User: The target is a PIN domain-containing protein from Sulfuracidifex.

Target sequence: MIIVVAPSAYSLLPELAEIQKKENVVFYLTTMGISFALKHKIDVDSFLDVGFKVRAFSHKPPKVPGIEDYELEAALVAKELDGFLLTTDEKVKQRAEELGVKIIDLESLSRSS

Starting minibinder: MEELVREIIERALREGNEKAVDEAYELAKLMEEKGAGSVESFALKPELLSELARVLMALGYSDEAISDVFRIVLRVLRRYRERRRRQ

Folding the sequences together gives this model.
Amino acid sequence: MIIVVAPSAYSLLPELAEIQKKENVVFYLTTMGISFALKHKIDVDSFLDVGFKVRAFSHKPPKVPGIEDYELEAALVAKELDGFLLTTDEKVKQRAEELGVKIIDLESLSRSS
Amino acid sequence: MEELVREIIERALREGNEKAVDEAYELAKLMEEKGAGSVESFALKPELLSELARVLMALGYSDEAISDVFRIVLRVLRRYRERRRRQ
């Protein structure tokens, strides 16, 4: 199962690393999300060390009103990989669903074991 | 810019990772084309990081190889931020 972590959900990365140990899940971070993390001093490099992957969308992203560019990137990558987007922001969730992106939340992921 | 590439190449040679050497050269070329003066300036511009990843994808690198490049970039940035600023 492929899960792309939206920047809005980066506070959950430690919990996702624990889930990765127990589940057959591949977590992705996104390139604009890394820039977001660096700007906000969020640690992401230790999660790359434990097997989280990095992707960008394969094309220049379109403009979508009402969603930050870094959140849109995560949604588009999730769609491109035929995976799920993990976000804690309800506006991001709504916009991603309008784009046909599958959504997963932490509660569902924790209970699927 | 050149310091980042040099450090990545040196690390790759120590570890025998010729693919990381190729990735460092592609990063240096992209940074030069986009006018970024440093790794930090490049990494803080989200569109440039996205472009780097797309260049690597077009060159046929796997997700794992691309992820390794970004791991190296982040470690270089961490060491850079820990160093004292020059004037």

All the structures and binding outcomes we discuss come from computation, and none has been measured.

In the first step, does the L49D variant retain less predicted affinity than the starting design?

Advisor: Yes, it retains far less. The binder's Leu49, in helix 4, rests against Thr31, Ile34 and Ser35 on a target helix. Aspartate keeps Thr31 and hydrogen bonds to Ser35 but loses Ile34, and the backbone bond from binder Leu44 to Ser35 disappears. One polar bond probably cannot repay the cost of putting a charge where a hydrophobic side chain fitted. The starting design remains the parent, the best so far on which each step builds.

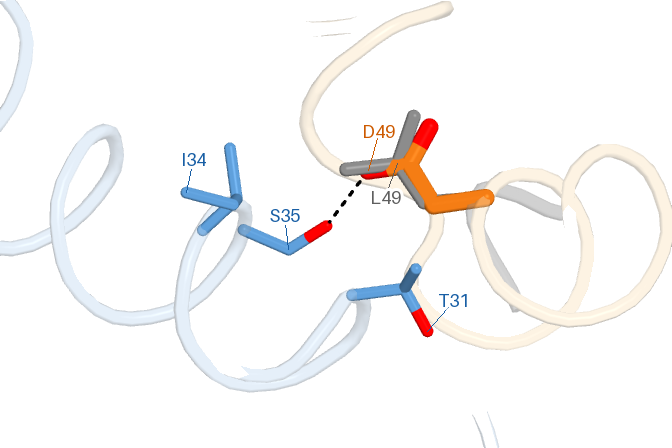
L49D beside target Thr31, Ile34 and Ser35, with the old side chain in gray, the new one in orange and target residues in blue. Throughout, dashed lines are the polar contacts of just the one model drawn; the text follows the consensus of the predictions, so the two can differ.

User: After K45M, is the binder predicted to attach better?

Advisor: No, about as before. Lys45 lies in a binder loop and only grazes target Ser35, as does methionine. Neither adds much direct contact, and the parent is kept.

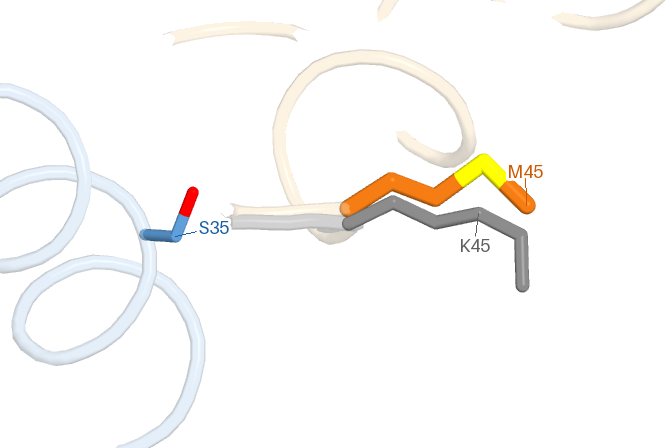
K45M near target Ser35.

User: Is modelled binding better after L49H, or not?

Advisor: It's much worse. Histidine hydrogen bonds to target Ser35 and the backbone of Thr31 but, like aspartate, gives up Ile34. Binder Ala43 also loses its backbone bond to Ser35, and binder Arg54 its contact with Phe57. Two different polar replacements now suggest that leucine's nonpolar fit matters more here than extra hydrogen bonds.

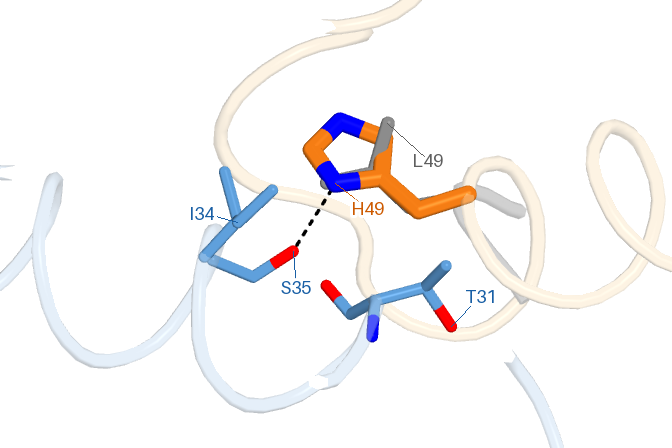
L49H with target Thr31, Ile34 and Ser35.

User: Is M57L/R75L predicted to be a gain-of-affinity pair?

Advisor: No, affinity is essentially unchanged. In binder helix 4, Leu57 lies against target Arg55 and Ser58 just as methionine does, and position 75 in helix 5 has no lasting contact with either side chain. The binder's Leu44 backbone bond and its Arg71 salt bridge to target Asp49 drop out without an evident net cost. Neither substitution is kept.

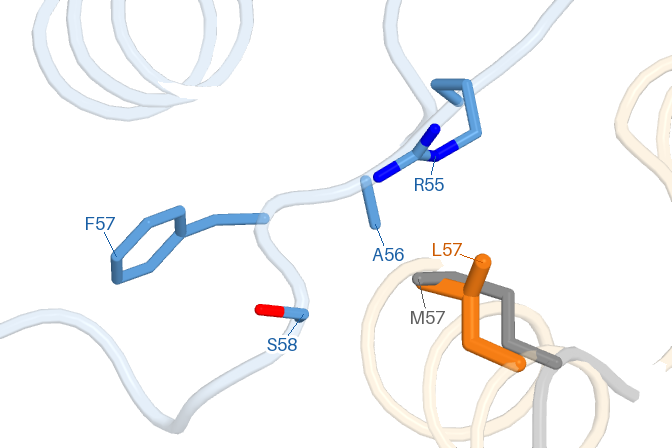
M57L beside target Arg55 and Ser58.

User: Does the R54E variant retain less computed affinity than the parent?

Advisor: Yes, much less. Binder Arg54 reaches from helix 4 along a target loop, touching Phe57, Ser58 and His59. The shorter, oppositely charged glutamate only brushes Phe57, and binder Leu49 loses its hold on Thr31 and Ile34. Arginine's reach may help seat the whole helix.

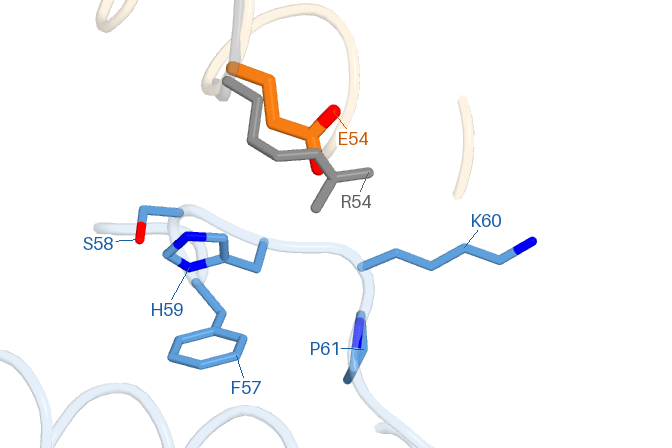
R54E at the target loop from Phe57 to Pro61.

User: Is the binder expected to attach better after M57R/Y80A?

Advisor: Yes, it attaches better, and this becomes the parent. Binder Arg57 keeps the contact with target Arg55, despite their like charges, and lets go of Ser58. Position 80 in helix 5 has no steady contact before or after. Elsewhere, binder Ser50 meets target Met32 and binder Arg54 gains a hydrogen bond to the Phe57 backbone, while the Leu44 backbone bond is lost. Those gains may help, but the credit cannot be assigned to either substitution alone.

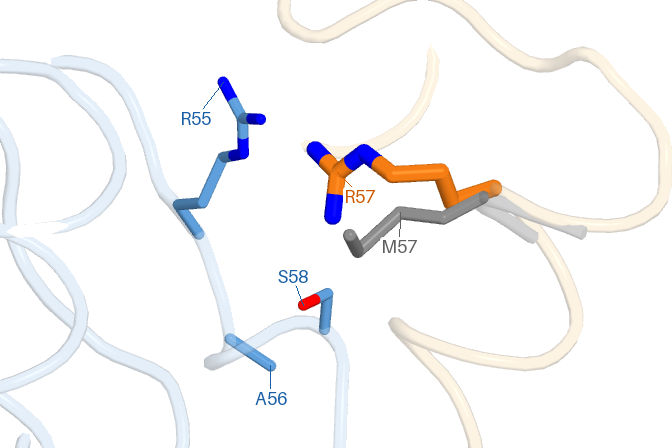
M57R with target Arg55, Ala56 and Ser58.

User: Is predicted binding better after L49E/F70W, or not?

Advisor: It's far worse, and the binder can no longer be placed reliably on the target. In the parent, Leu49 covers target Thr31, Ile34 and Ser35, while Phe70 from helix 5 covers Thr31, Ile34 and Val54. The pair brings a charge and a larger ring into this shared patch. Earlier results at position 49 make glutamate a suspect, but tryptophan's part is unknown.

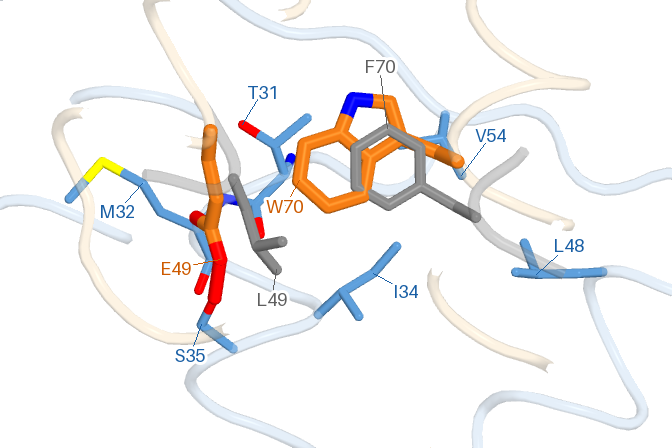
L49E/F70W around target Thr31, Ile34, Ser35 and Val54.

User: On the current parent, is K45M predicted to be a gain-of-affinity substitution?

Advisor: No, it reduces affinity sharply, although it is neutral in the starting design. Either side chain still just skims target Ser35. Binder Ser50 trades Met32 for hydrogen bonds to target Thr31 and Glu73, and binder Asp63 stops packing against Arg55. These shifts do not clearly explain the drop, but the result shows that tolerance in one background need not carry over to another.

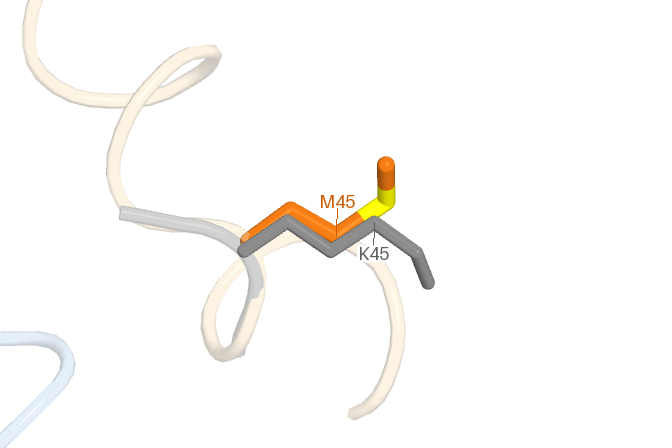
K45M, with no target residue close enough to draw.

User: Does the S50E variant retain less modelled affinity than the parent?

Advisor: Yes, far less. Ser50 in binder helix 4 touches target Met32. Glutamate keeps that contact and reaches Pro61, but brings its negative charge close to target Glu73. Repulsion plausibly outweighs the added contact, whereas a small, neutral serine can sit there comfortably.

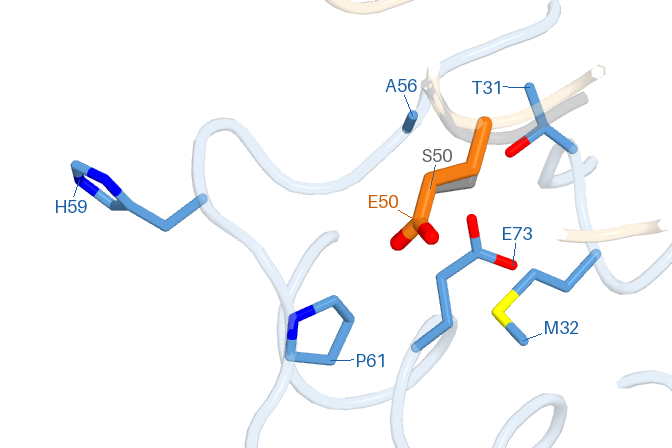
S50E near target Met32, Pro61 and Glu73.

User: After A43M/R54L, is the binder predicted to attach better?

Advisor: No, much less well. Met43 in binder helix 3 keeps the backbone bond to target Ser35 and adds contact with Leu38. Leu54 touches target Ala56 and Ser58, but its side chain cannot make arginine's hydrogen bonds to the backbone of Phe57 and His59. Binder Asp63 also loses packing against Tyr28 and Arg55. Given R54E, losing arginine is the likelier cause, though this pair does not isolate it.

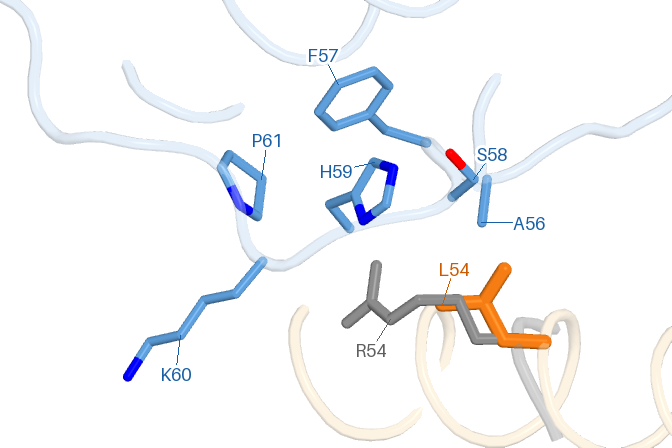
R54L beside target Ala56, Phe57, Ser58 and His59.

User: Is computed binding better after L59M, or not?

Advisor: It's much worse. Neither side chain at this position in binder helix 4 has a steady contact with the target. Binder Ser50 and Asp63 shift just as they do with K45M on this parent. An effect on the binder's own packing is possible, but the interface offers no clear explanation.

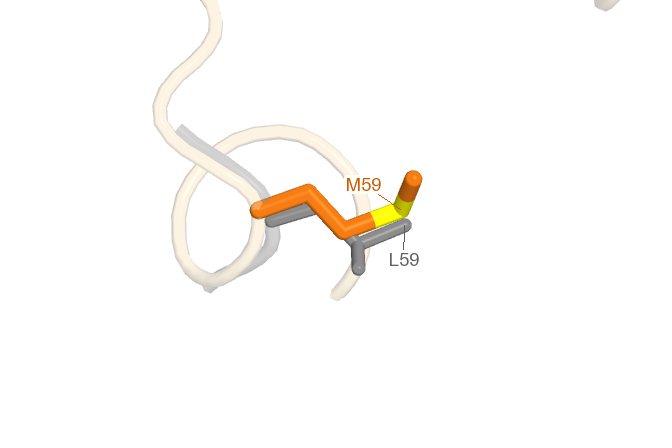
L59M, with no target residue near enough to show.

User: Is A53R/R78K expected to be a gain-of-affinity pair?

Advisor: No, affinity falls steeply, and no dependable bound arrangement emerges. In the parent, Ala53 in helix 4 lightly touches target Thr31 and Ala56, and Arg78 in helix 5 forms a salt bridge with target Asp45. A long, charged residue might fit poorly at 53, or lysine might replace arginine poorly at 78. The two possibilities cannot be separated.

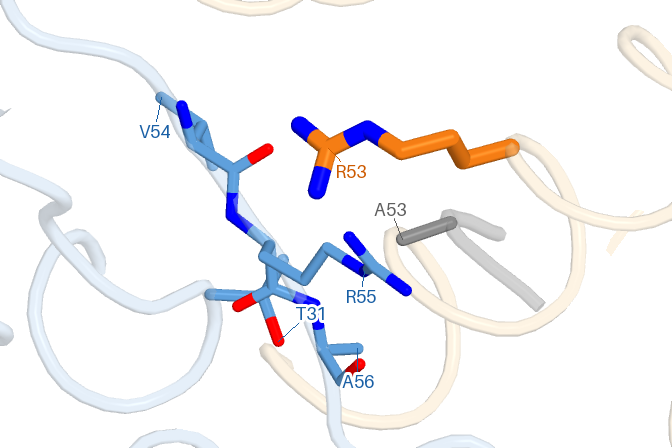
A53R near target Thr31, Arg55 and Ala56, with the variant laid onto the parent's pose.

User: Does the A53F/L77D variant retain less predicted affinity than the parent?

Advisor: No, it retains about the same. Binder Phe53 lies against target Arg55 and Ala56, so a large side chain can fit there. Asp77 in helix 5 gives up leucine's contact with target Leu38, and a gain and a loss may be cancelling. The Ser50 and Asp63 shifts recur too, so they are unlikely by themselves to explain the earlier drops. The parent stays.

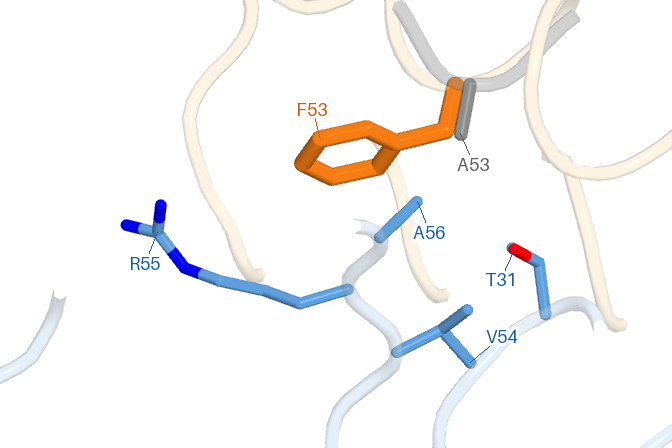
A53F with target Thr31, Arg55 and Ala56.

User: Is the binder expected to attach better after P46A?

Advisor: No, far less well. Pro46, early in binder helix 4, nestles against target Met32 and Ser35, while alanine keeps only Met32. The backbone bond to Ser35 moves from binder Ala43 to Leu44, and Leu49 loses target Thr31. Proline's rigid ring probably both supplies contact and holds this turn in shape.

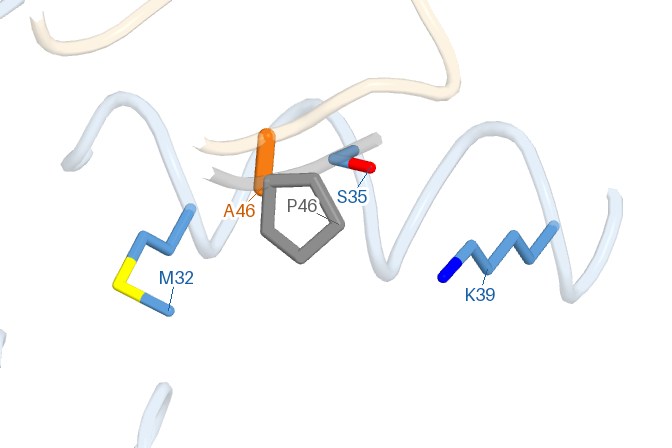
P46A beside target Met32, Ser35 and Lys39.

User: Is modelled binding better after L74K, or not?

Advisor: It's far worse, leaving no trustworthy placement of the binder. In the parent, Leu74 in helix 5 sits against target Leu38, Val44 and Asp45. The nearby aspartate might seem to invite lysine, but the site is largely hydrophobic, and burying a charge there is probably too costly.

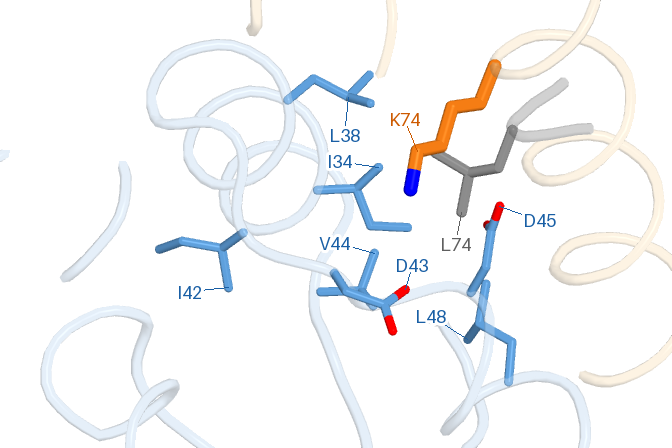
L74K among target Ile34, Leu38, Val44 and Asp45.

User: Is R78N predicted to be a gain-of-affinity substitution?

Advisor: No, it greatly reduces affinity. Binder Asn78 still hydrogen bonds to target Asp45, but arginine's salt bridge is gone. A short, neutral amide seems a poor substitute for a long, positive side chain at this acidic spot.

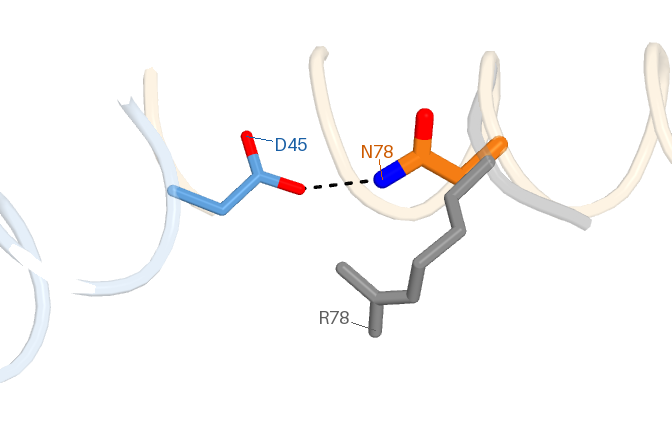
R78N facing target Asp45.

User: Does the L77I variant retain less computed affinity than the parent?

Advisor: No, it holds more, and L77I joins M57R/Y80A in the new parent. Binder Ile77 touches target Leu38, just as leucine does. Branching closer to the backbone may give a snugger hydrophobic fit, though the contacts reveal no difference that accounts for the gain.

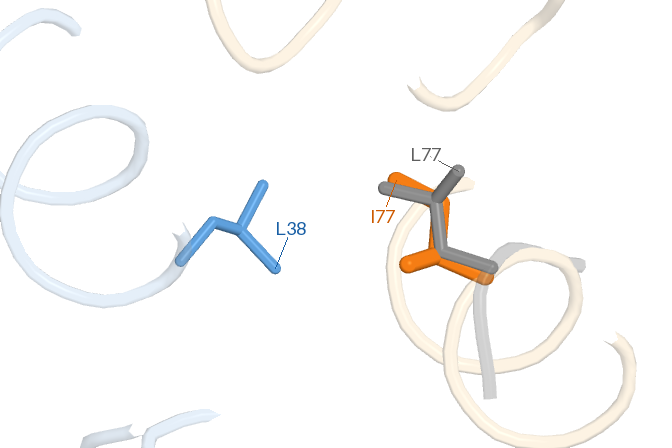
L77I against target Leu38.

User: After R54W, is the binder predicted to attach better?

Advisor: No, it attaches less well. Binder Trp54 keeps the hydrogen bond to the backbone of target Phe57 and lies against His59 and Lys60, but loses the bond to His59 and the contact with Ser58. Preserving part of arginine's role may be why the penalty is milder than with glutamate, although the parents differ. Arginine stays.

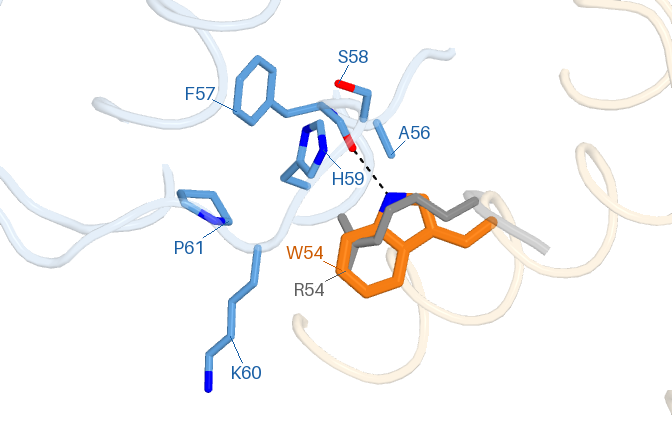
R54W along target Phe57, Ser58, His59 and Lys60.

User: Is predicted binding better after E23G, or not?

Advisor: Better, yes, and it is carried forward. Position 23 in binder helix 2 has no steady target contact with either residue. Binder Ser50 gains hydrogen bonds to target Thr31 and Glu73, and Arg71 gains packing against Asp49, while Leu74 loses Val44. The same Ser50 bonds appear in poorer variants, so the benefit looks indirect and its cause is unclear.

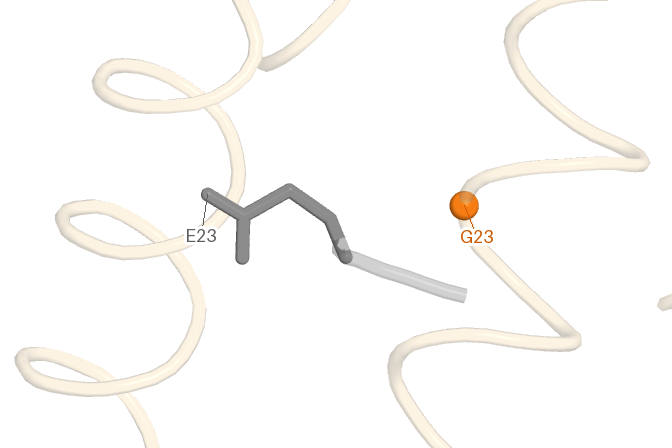
E23G, with the old binder laid onto the new pose and no target residue close enough to draw.

User: Which design comes out best overall?

Advisor: The one carrying E23G/M57R/L77I/Y80A. It is predicted to bind far better than the starting design, and its interface is modelled with confidence.

Final sequence: MEELVREIIERALREGNEKAVDGAYELAKLMEEKGAGSVESFALKPELLSELARVLRALGYSDEAISDVFRIVLRVIRRARERRRRQ

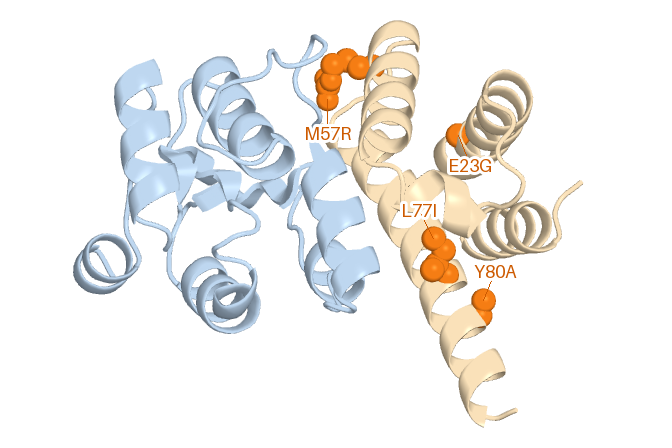
The whole final complex, with the target in pale blue, the binder in pale orange and side chains that differ from the start as orange spheres.

User: What does this target want from a binder?

Advisor: The predictions favor hydrophobic cover for the target helix bearing Thr31, Ile34 and Leu38. Binder Leu49, Phe70, Leu74 and Ile77 provide it, with Leu44 alongside, the rigid Pro46 against Met32 and Ser35, and the Ala43 backbone bonded to Ser35.

Around that patch, they favor well-matched polar groups. Binder Arg54 bonds to the target's backbone at Phe57 and His59, and a small, neutral Ser50 fits beside target Glu73. Binder Arg71, Arg75 and Arg78 pair with the acidic Asp45 and Asp49, with Arg78 the best supported by a single substitution. Binder Asp63 meets target Tyr28 and Arg55, and Ser67 bonds to the Val54 backbone, though neither position is varied.

The predictions argue against polar or charged side chains at binder position 49, lysine at 74, a negative charge at 50, and giving up Pro46, Arg54 or Arg78. Extra hydrogen bonds do not appear to make up for lost hydrophobic fit. Positions with little or no target contact, such as 23, 45 and 59, can still change predicted binding, so they need checking in each new parent.